Substitutions in a minibinder against a Rhabditida globin

The starting design is a 67-residue minibinder that lays three helices against a largely helical surface of its target, a GLOBIN domain-containing protein from Rhabditida. All structures and binding outcomes here are computed, not measured.

Starting design: MNESDEYVLKYLRSFSKDNLEAFAKSVREELEELKSSPDPDDPSTQFFIRFFEFLLDYIIFVLKQMQ

Target: MLGQQELQFFFRLPAVIHDERDWRSTLASFKETFSEINMPMKEFNKVTDAFLAAMKKNAGGVSAEQKKEWEALLSKAYDDMKKWGWY

Predicted complex (target, then binder):
């Protein structure tokens, strides 16, 4: 179902960040989905911005360390996809 | 597939109940903001709404298991 698969891949990203093949393959699933719905891959930044916005409410249970780790991981995802020419 | 759920559930189960309830509240607030968009039919907005609706469903599922 649209959105559910992408959520599942999104949370897989921390587990695969150090495995180049799996990292690229997991991000390629987003690229494939975005292509199917005619959404530019640069829209991935909006997904990450919205996710991080949900974490900014620190009374809301996400530690500053967890948020910082997600920010770094998602920044790497953006940089790699830009380097690969997927934008 | 149930293996696909594994990473979402593992992350959410690492929260305390109080923290996960707070996260659910934050996700609901983000959803309300998205649904109040001037152009709710925009493909990006629709994708984000569904993305966060699924996240909220997973959070609620885990919260029910903590009771």
């Amino acid at each position: 179902m649209l959105g559910q698969q992408e959520l599942q891949f999104f949370f897989r990203l921390p587990a695969v960040i150090h495995d180049e093949r799996d990292w690229r393959s997991t991000l390629a699933s987003f690229k494939e989905t975005f292509s199917e719905i005619n959404m530019p891959m640069k829209e991935f930044n909006k997904v990450t911005d919205a996710f991080l916005a949900a974490m900014k409410k620190n009374a809301g249970g996400v530690s500053a360390e967890q948020k910082k780790e997600w920010e770094a991981l998602l920044s790497k995802a953006y940089d790699d996809m830009k380097k690969w020419g997927w934008y | 597939m149930n293996e696909s759920d594994e990473y979402v559930l593992k992350y959410l189960r690492s929260f305390s109940k109080d923290n996960l309830e707070a996260f659910a509240k934050s996700v609901r607030e983000e959803l309300e903001e998205l649904k109040s968009s001037p152009d709710p039919d925009d493909p990006s907005t629709q994708f984000f709404i569904r993305f966060f609706e699924f996240l909220l469903d997973y959070i609620i599922f885990v919260l029910k298991q903590m009771q």

In the binder's first helix, Tyr7, Val8 and Tyr11 gather around target Phe11. In the second, Phe23 rests on target Ala54 and Val62. The third sets Phe47, Phe48, Phe51, Phe52 and Leu55 against a hydrophobic surface that includes target Leu7, Phe10, Val47 and Phe51. Each candidate is made from the baseline, the best design so far, and compared with it.

Do methionine 1 to serine and aspartate 5 to arginine together improve binding? Yes, an improvement is predicted, and both substitutions enter the baseline. Binder Met1 has no stable contact, whereas Ser1 grazes target Gln8. Binder Asp5 hydrogen-bonds to that glutamine, which Arg5 only brushes. These contacts do not explain the gain, and neither substitution can be credited alone.

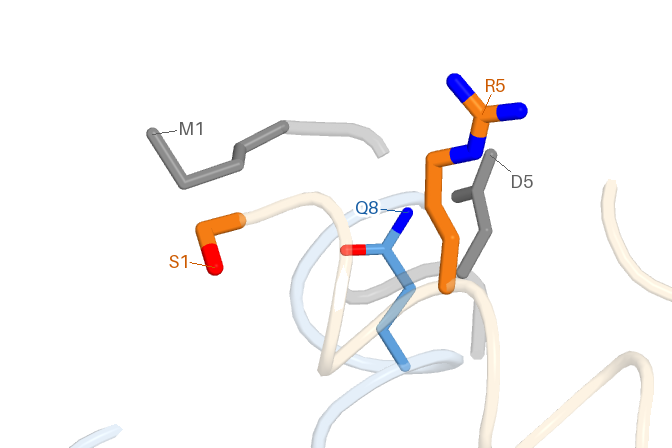
Methionine 1 to serine and aspartate 5 to arginine near target Gln8, with old side chains gray, new ones orange and target residues blue. Here and below, any dashes link polar atoms that lie close in one sampled model; a bond that most other predictions lack is treated as absent in the text.

Is the binder worse than the baseline after proline 43 to methionine? No, it is predicted to bind about the same, so the baseline stands. In the binder's third helix, Pro43 skims target Met39, while the longer methionine lies against target Ile37. This added hydrophobic contact brings no evident benefit.

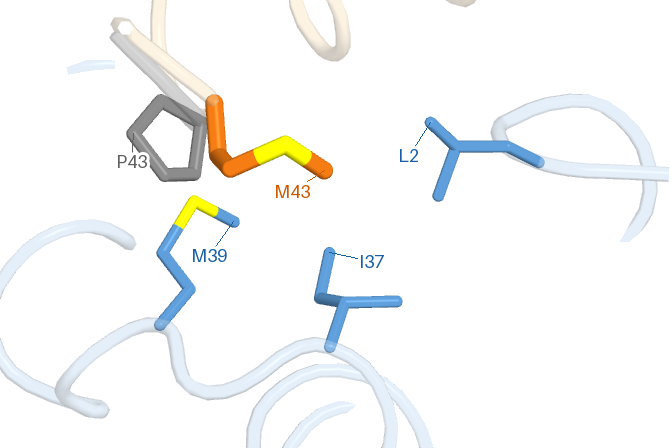
Proline 43 to methionine, with target Leu2, Ile37 and Met39.

Suppose leucine 55 to glutamine were present. Would the binder be poorer? Yes, far poorer in the prediction, and leucine stays. From the third helix, Leu55 nestles against target Leu7, Phe11 and Phe51. With glutamine, the binder cannot be placed reliably. A polar amide probably suits this oily patch badly, giving up water without finding hydrogen-bond partners.

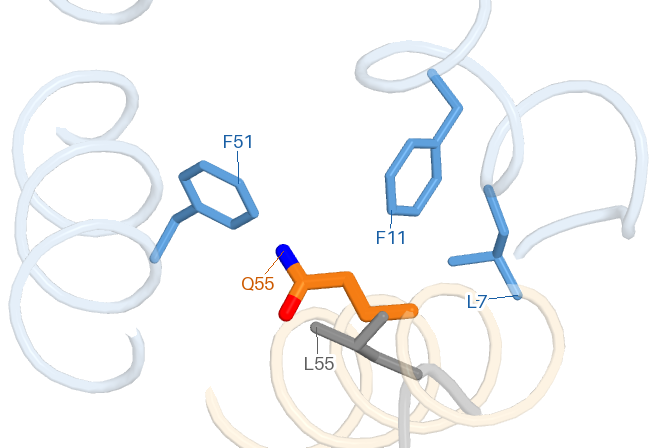
Leucine 55 to glutamine, with target Leu7, Phe11 and Phe51.

Does arginine 5 to asparagine represent an improvement? No, the model gives a regression, and Arg5 is kept. Asparagine restores a hydrogen bond from the first helix to target Gln8, which arginine hardly reaches. Both residues that make this bond, aspartate and asparagine, appear in less favored designs, so the bond is a poor guide here.

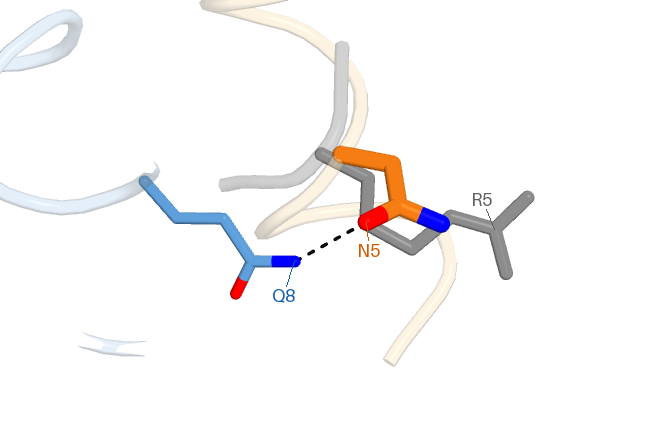
Arginine 5 to asparagine, beside target Gln8.

Is binding worse after phenylalanine 48 to isoleucine? No, it is computed to be better, and Ile48 joins the baseline. Both side chains sit in the third helix against target Lys46 and Val47. Since the partners are unchanged, the smaller, branched side chain may simply fit that space more comfortably than a ring.

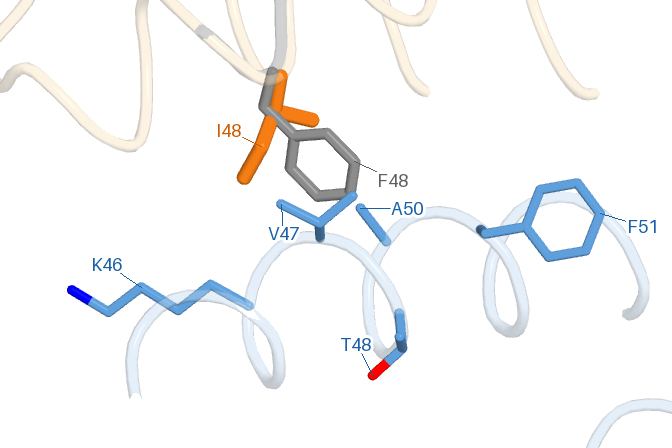
Phenylalanine 48 to isoleucine, with target Lys46, Val47 and Ala50.

Would phenylalanine 52 to leucine make a poorer binder? No, it is expected to be about as good as before, and the baseline holds. Binder Phe52 covers target Ala50, Phe51 and Ala54, while leucine just reaches Ala50. New contacts elsewhere may compensate: binder Phe23, Phe47 and Leu55 meet target Met55, Gly3 and Phe51, respectively.

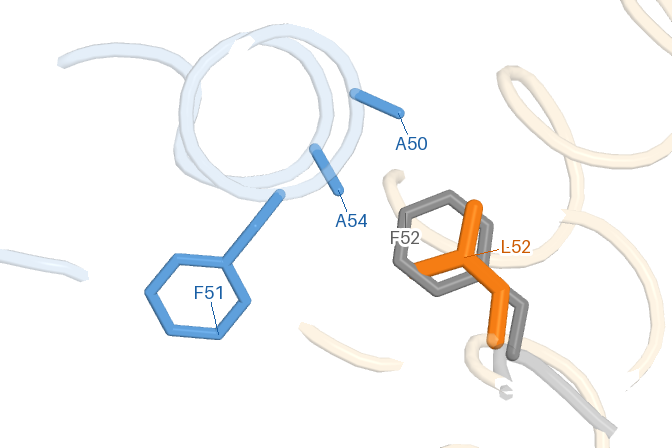
Phenylalanine 52 to leucine, with target Ala50, Phe51 and Ala54.

Does the candidate with serine 26 to tyrosine and phenylalanine 54 to serine improve binding? No, it is a large predicted regression and is dropped. In the second helix, Ser26 hydrogen-bonds to the backbone of target Ala54; tyrosine loses that bond and spreads over target Ala54, Lys56 and Ala59. In the third, Phe54 covers target Gly3 and Gln4, while serine keeps only Gln4. Either the added bulk or the lost ring could be responsible.

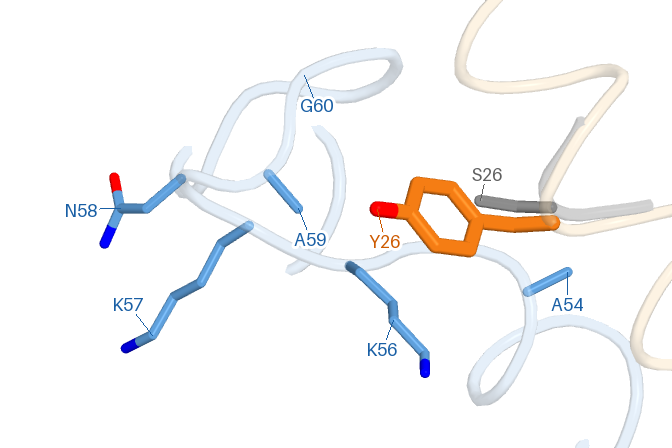
Serine 26 to tyrosine, with target Ala54, Lys56 and Ala59.

Is the binder worse after proline 43 to aspartate? No, its modelled binding is about the same, and Pro43 remains. Either residue makes only glancing contact with target Met39, so the new negative charge probably stays in water.

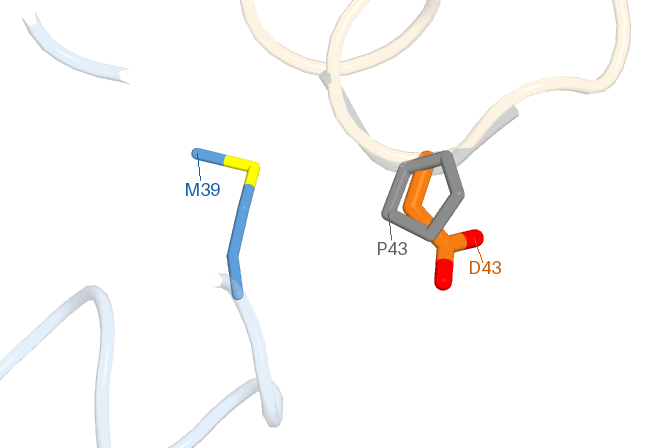
Proline 43 to aspartate, beside target Met39.

Suppose phenylalanine 15 to threonine and glutamate 30 to isoleucine were present. Would the binder be poorer? Yes, a poorer one is predicted, and neither is kept. Phe15, in a binder loop, leans on target Val62; threonine only brushes target Gly61 and Gln66, and binder Phe23 loses Val62 too. Binder position 30 trades a salt bridge with target Lys57 for packing against Ala53, Ala54 and Lys57. Uncovering the valine and breaking the charge pair are both plausible costs.

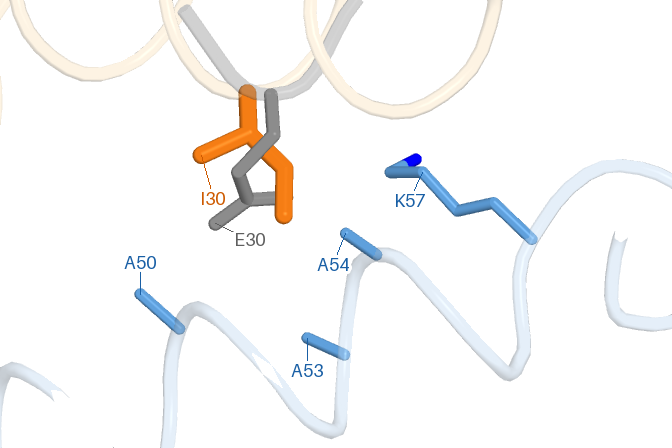
Glutamate 30 to isoleucine, with target Ala53, Ala54 and Lys57.

Is lysine 25 to glutamate an improvement? No, computed binding is neither better nor worse, leaving the baseline unchanged. Lys25, in the second helix, grazes target Asn58, and glutamate has no lasting contact. The position seems too peripheral for a charge reversal to matter.

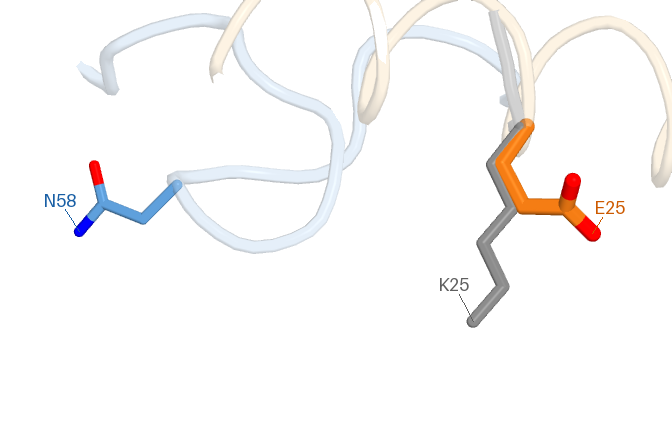
Lysine 25 to glutamate, near target Asn58.

Does the design bind worse after serine 4 to glycine? No, it is predicted to bind better, and Gly4 is carried forward. Binder Ser4 rests against target Gln8. Glycine scarcely touches it, but the backbone of binder Ser1 gains a hydrogen bond to that glutamine. Removing the side chain may let the start of the binder settle more favorably.

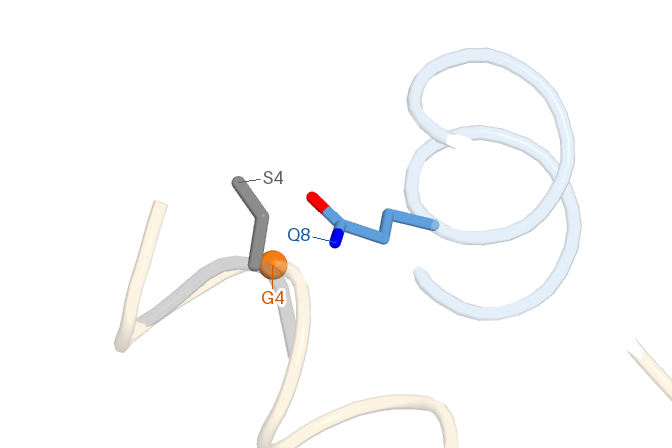
Serine 4 to glycine, beside target Gln8.

With asparagine 19 to serine and phenylalanine 23 to tryptophan, would the binder become poorer? Yes, the model finds it poorer, and the pair is set aside. Binder position 19 touches target Gly61 either way. Trp23, however, meets target Phe51 in place of Ala54 and Val62, and lacks the backbone hydrogen bond to target Gly60. Binder Ser26 also leaves Ala54, suggesting that the larger ring displaces the second helix.

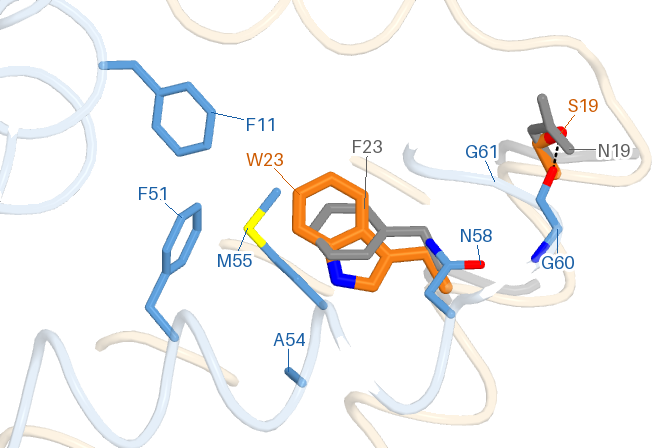
Asparagine 19 to serine and phenylalanine 23 to tryptophan, with target Phe51, Ala54, Gly60 and Gly61.

Do proline 43 to lysine and phenylalanine 54 to tyrosine improve binding? No, the prediction is neither better nor worse, so the baseline stays. Lys43 replaces a light touch on target Met39 with hydrogen bonds to the backbone of target Ile37 and Asn38. Tyr54 keeps target Gly3 and Gln4 but loses Met1. The new bonds may earn little because water competes for the same groups.

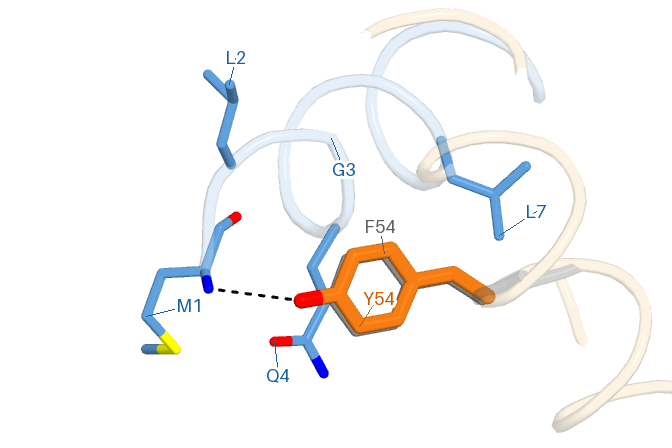
Phenylalanine 54 to tyrosine, with target Met1, Gly3 and Gln4.

Is the binder worse after phenylalanine 15 to methionine? No, it is expected to bind about the same, and Phe15 remains. Methionine keeps target Gly61 but not Val62, while binder Phe23 loses target Ala54 and its backbone bond to Gly60. A sizeable hydrophobic side chain may be enough in this loop, though the contacts do not show why the losses are tolerated.

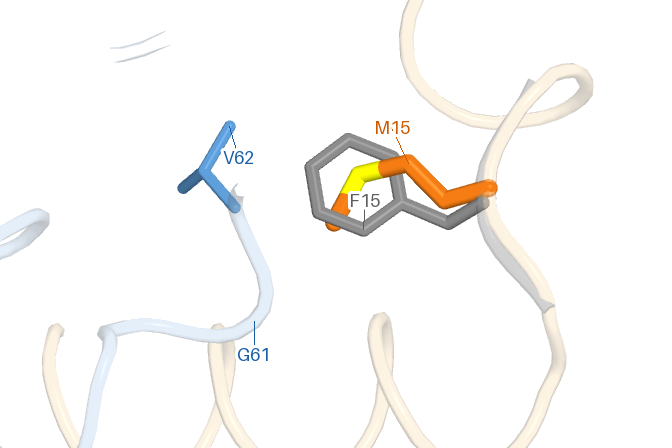
Phenylalanine 15 to methionine, with target Gly61 and Val62.

Suppose alanine 22 to glycine accompanied proline 43 to lysine. Would binding be poorer? No, it is modelled as about as good as before, and neither is adopted. Binder Ala22 skims the target loop from Ala59 to Gly61, and glycine skims only Gly61. Lys43 again bonds to the backbone of target Ile37 and Asn38. Binder Ile48 gains target Ala50 while Phe23 loses its bond to target Gly60, so small effects may cancel.

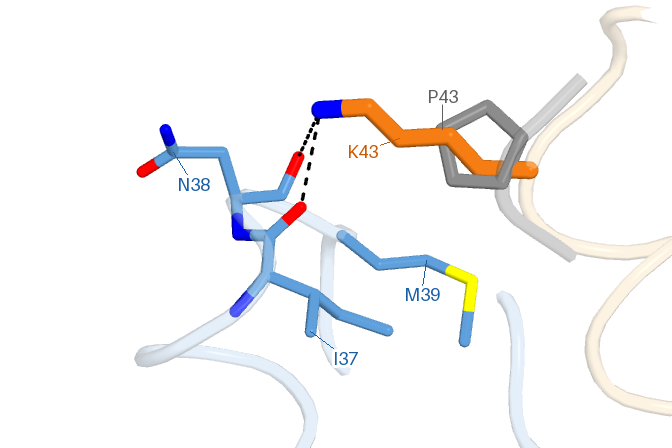
Proline 43 to lysine, with target Ile37, Asn38 and Met39.

Does phenylalanine 23 to alanine with serine 26 to methionine represent an improvement? No, a large regression is predicted, and the candidate is discarded. In the baseline both residues rest on target Ala54, and Phe23 also reaches target Val62. The candidate has no trustworthy bound arrangement. Removing the ring probably leaves a hollow, but methionine could also crowd the site, as tyrosine may do at position 26.

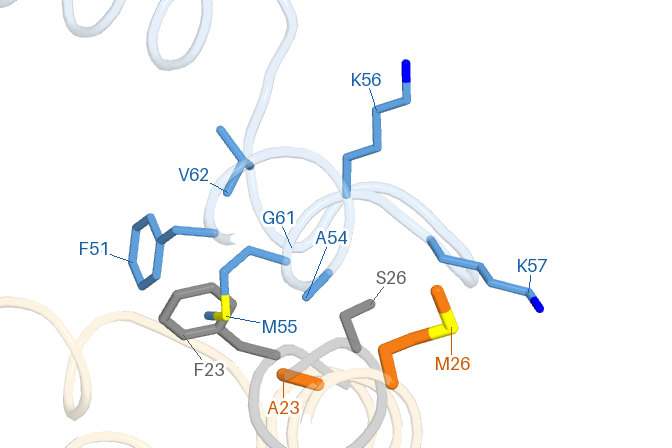
Phenylalanine 23 to alanine and serine 26 to methionine, with target Ala54, Met55 and Val62.

Is binding worse after tyrosine 11 to leucine? Yes, it is computed to be far worse, so Tyr11 stays. Both residues reach from the first helix to target Phe11 and Trp70, but only tyrosine hydrogen-bonds to Trp70. Binder Phe23 also loses its bond to target Gly60, a loss other candidates tolerate. That points to the tyrosine's ring, its hydroxyl or both.

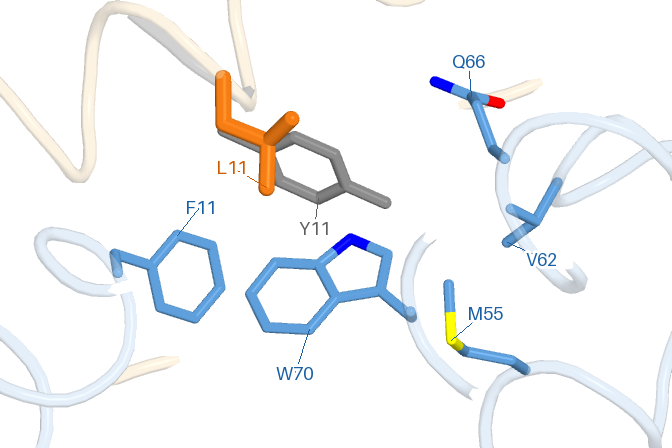
Tyrosine 11 to leucine, with target Phe11 and Trp70.

Would arginine 50 to lysine make the binder poorer? No, it is predicted to be about as good, and the baseline is retained. Arg50, in the third helix, just brushes target Leu2; lysine keeps the charge without a persistent contact. Binder Ser26 slips off target Ala54 at no apparent cost.

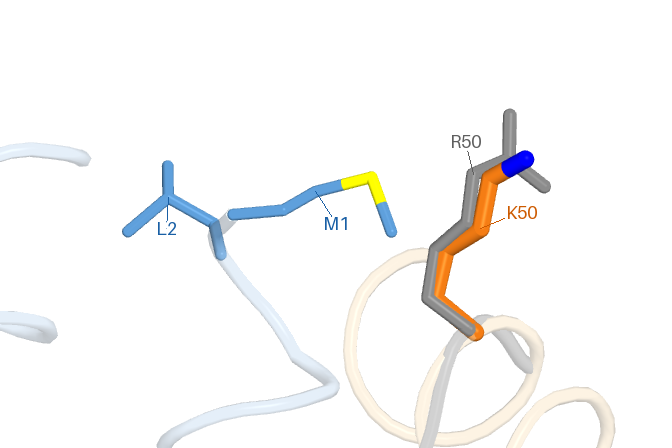
Arginine 50 to lysine, near target Met1 and Leu2.

Do asparagine 19 to serine and phenylalanine 54 to tyrosine improve on the baseline? No, modelled binding is neither better nor worse, and neither is kept. Ser19 stays on target Gly61 and bonds to the backbone of Gly60; Tyr54 stays on target Gly3 and Gln4 and bonds to the backbone of Met1. Binder Phe23 loses target Ala54 and Gly60, perhaps offsetting these gains. Tolerance of Ser19 here suggests that Trp23 causes the regression when those two are paired.

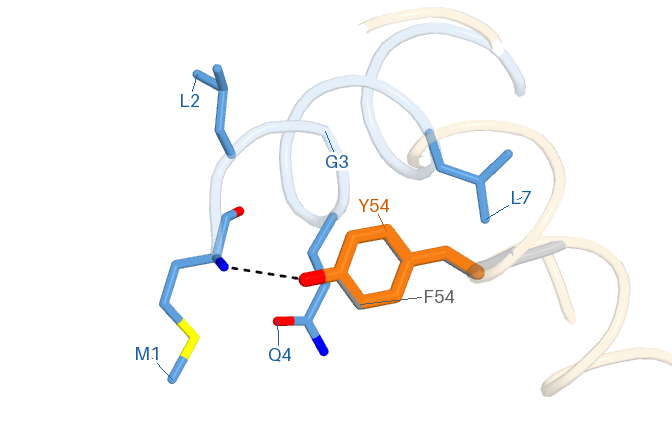
Phenylalanine 54 to tyrosine, beside target Met1, Gly3 and Gln4.

The best design carries methionine 1 to serine, serine 4 to glycine, aspartate 5 to arginine and phenylalanine 48 to isoleucine. It is predicted to bind far better than the starting design, with a confidently modelled interface.

Final design: SNEGREYVLKYLRSFSKDNLEAFAKSVREELEELKSSPDPDDPSTQFIIRFFEFLLDYIIFVLKQMQ

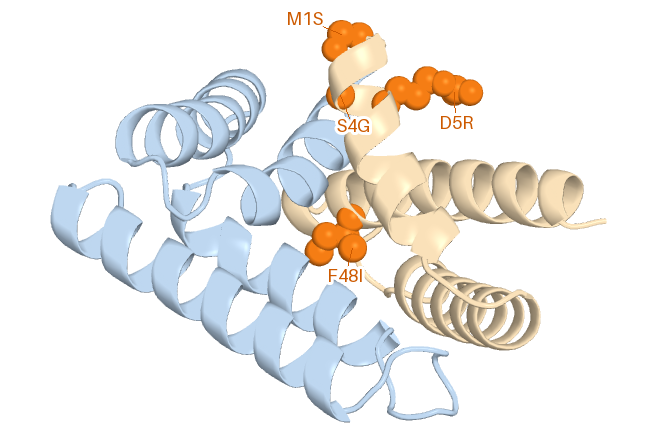
The whole final complex, with the target pale blue, the binder pale orange and side chains that differ from the start as orange spheres.

The predictions favor a binder that covers this target's hydrophobic surface with side chains of the appropriate size. The clearest preferences are tyrosine at binder position 11, against target Phe11 and Trp70, and leucine at 55, against target Leu7 and Phe11. Paired substitutions also support phenylalanine at 23 and, less directly, a small residue at 26 and an aromatic ring at 54. Isoleucine is preferred to phenylalanine at 48, while 15 accepts phenylalanine or methionine and 52 accepts phenylalanine or leucine. Binder Tyr7, Val8, Phe47, Phe51 and Tyr58 also line the interface but are untested.

Near target Gln8, the predictions favor binder Gly4 alongside Ser1 and Arg5. They disfavor glutamine at 55, leucine at 11, asparagine at 5, and probably a much smaller or larger side chain at 23. Substitutions at peripheral positions 25, 43 and 50 change little, and an extra hydrogen bond at the rim is not by itself a reason to expect tighter binding.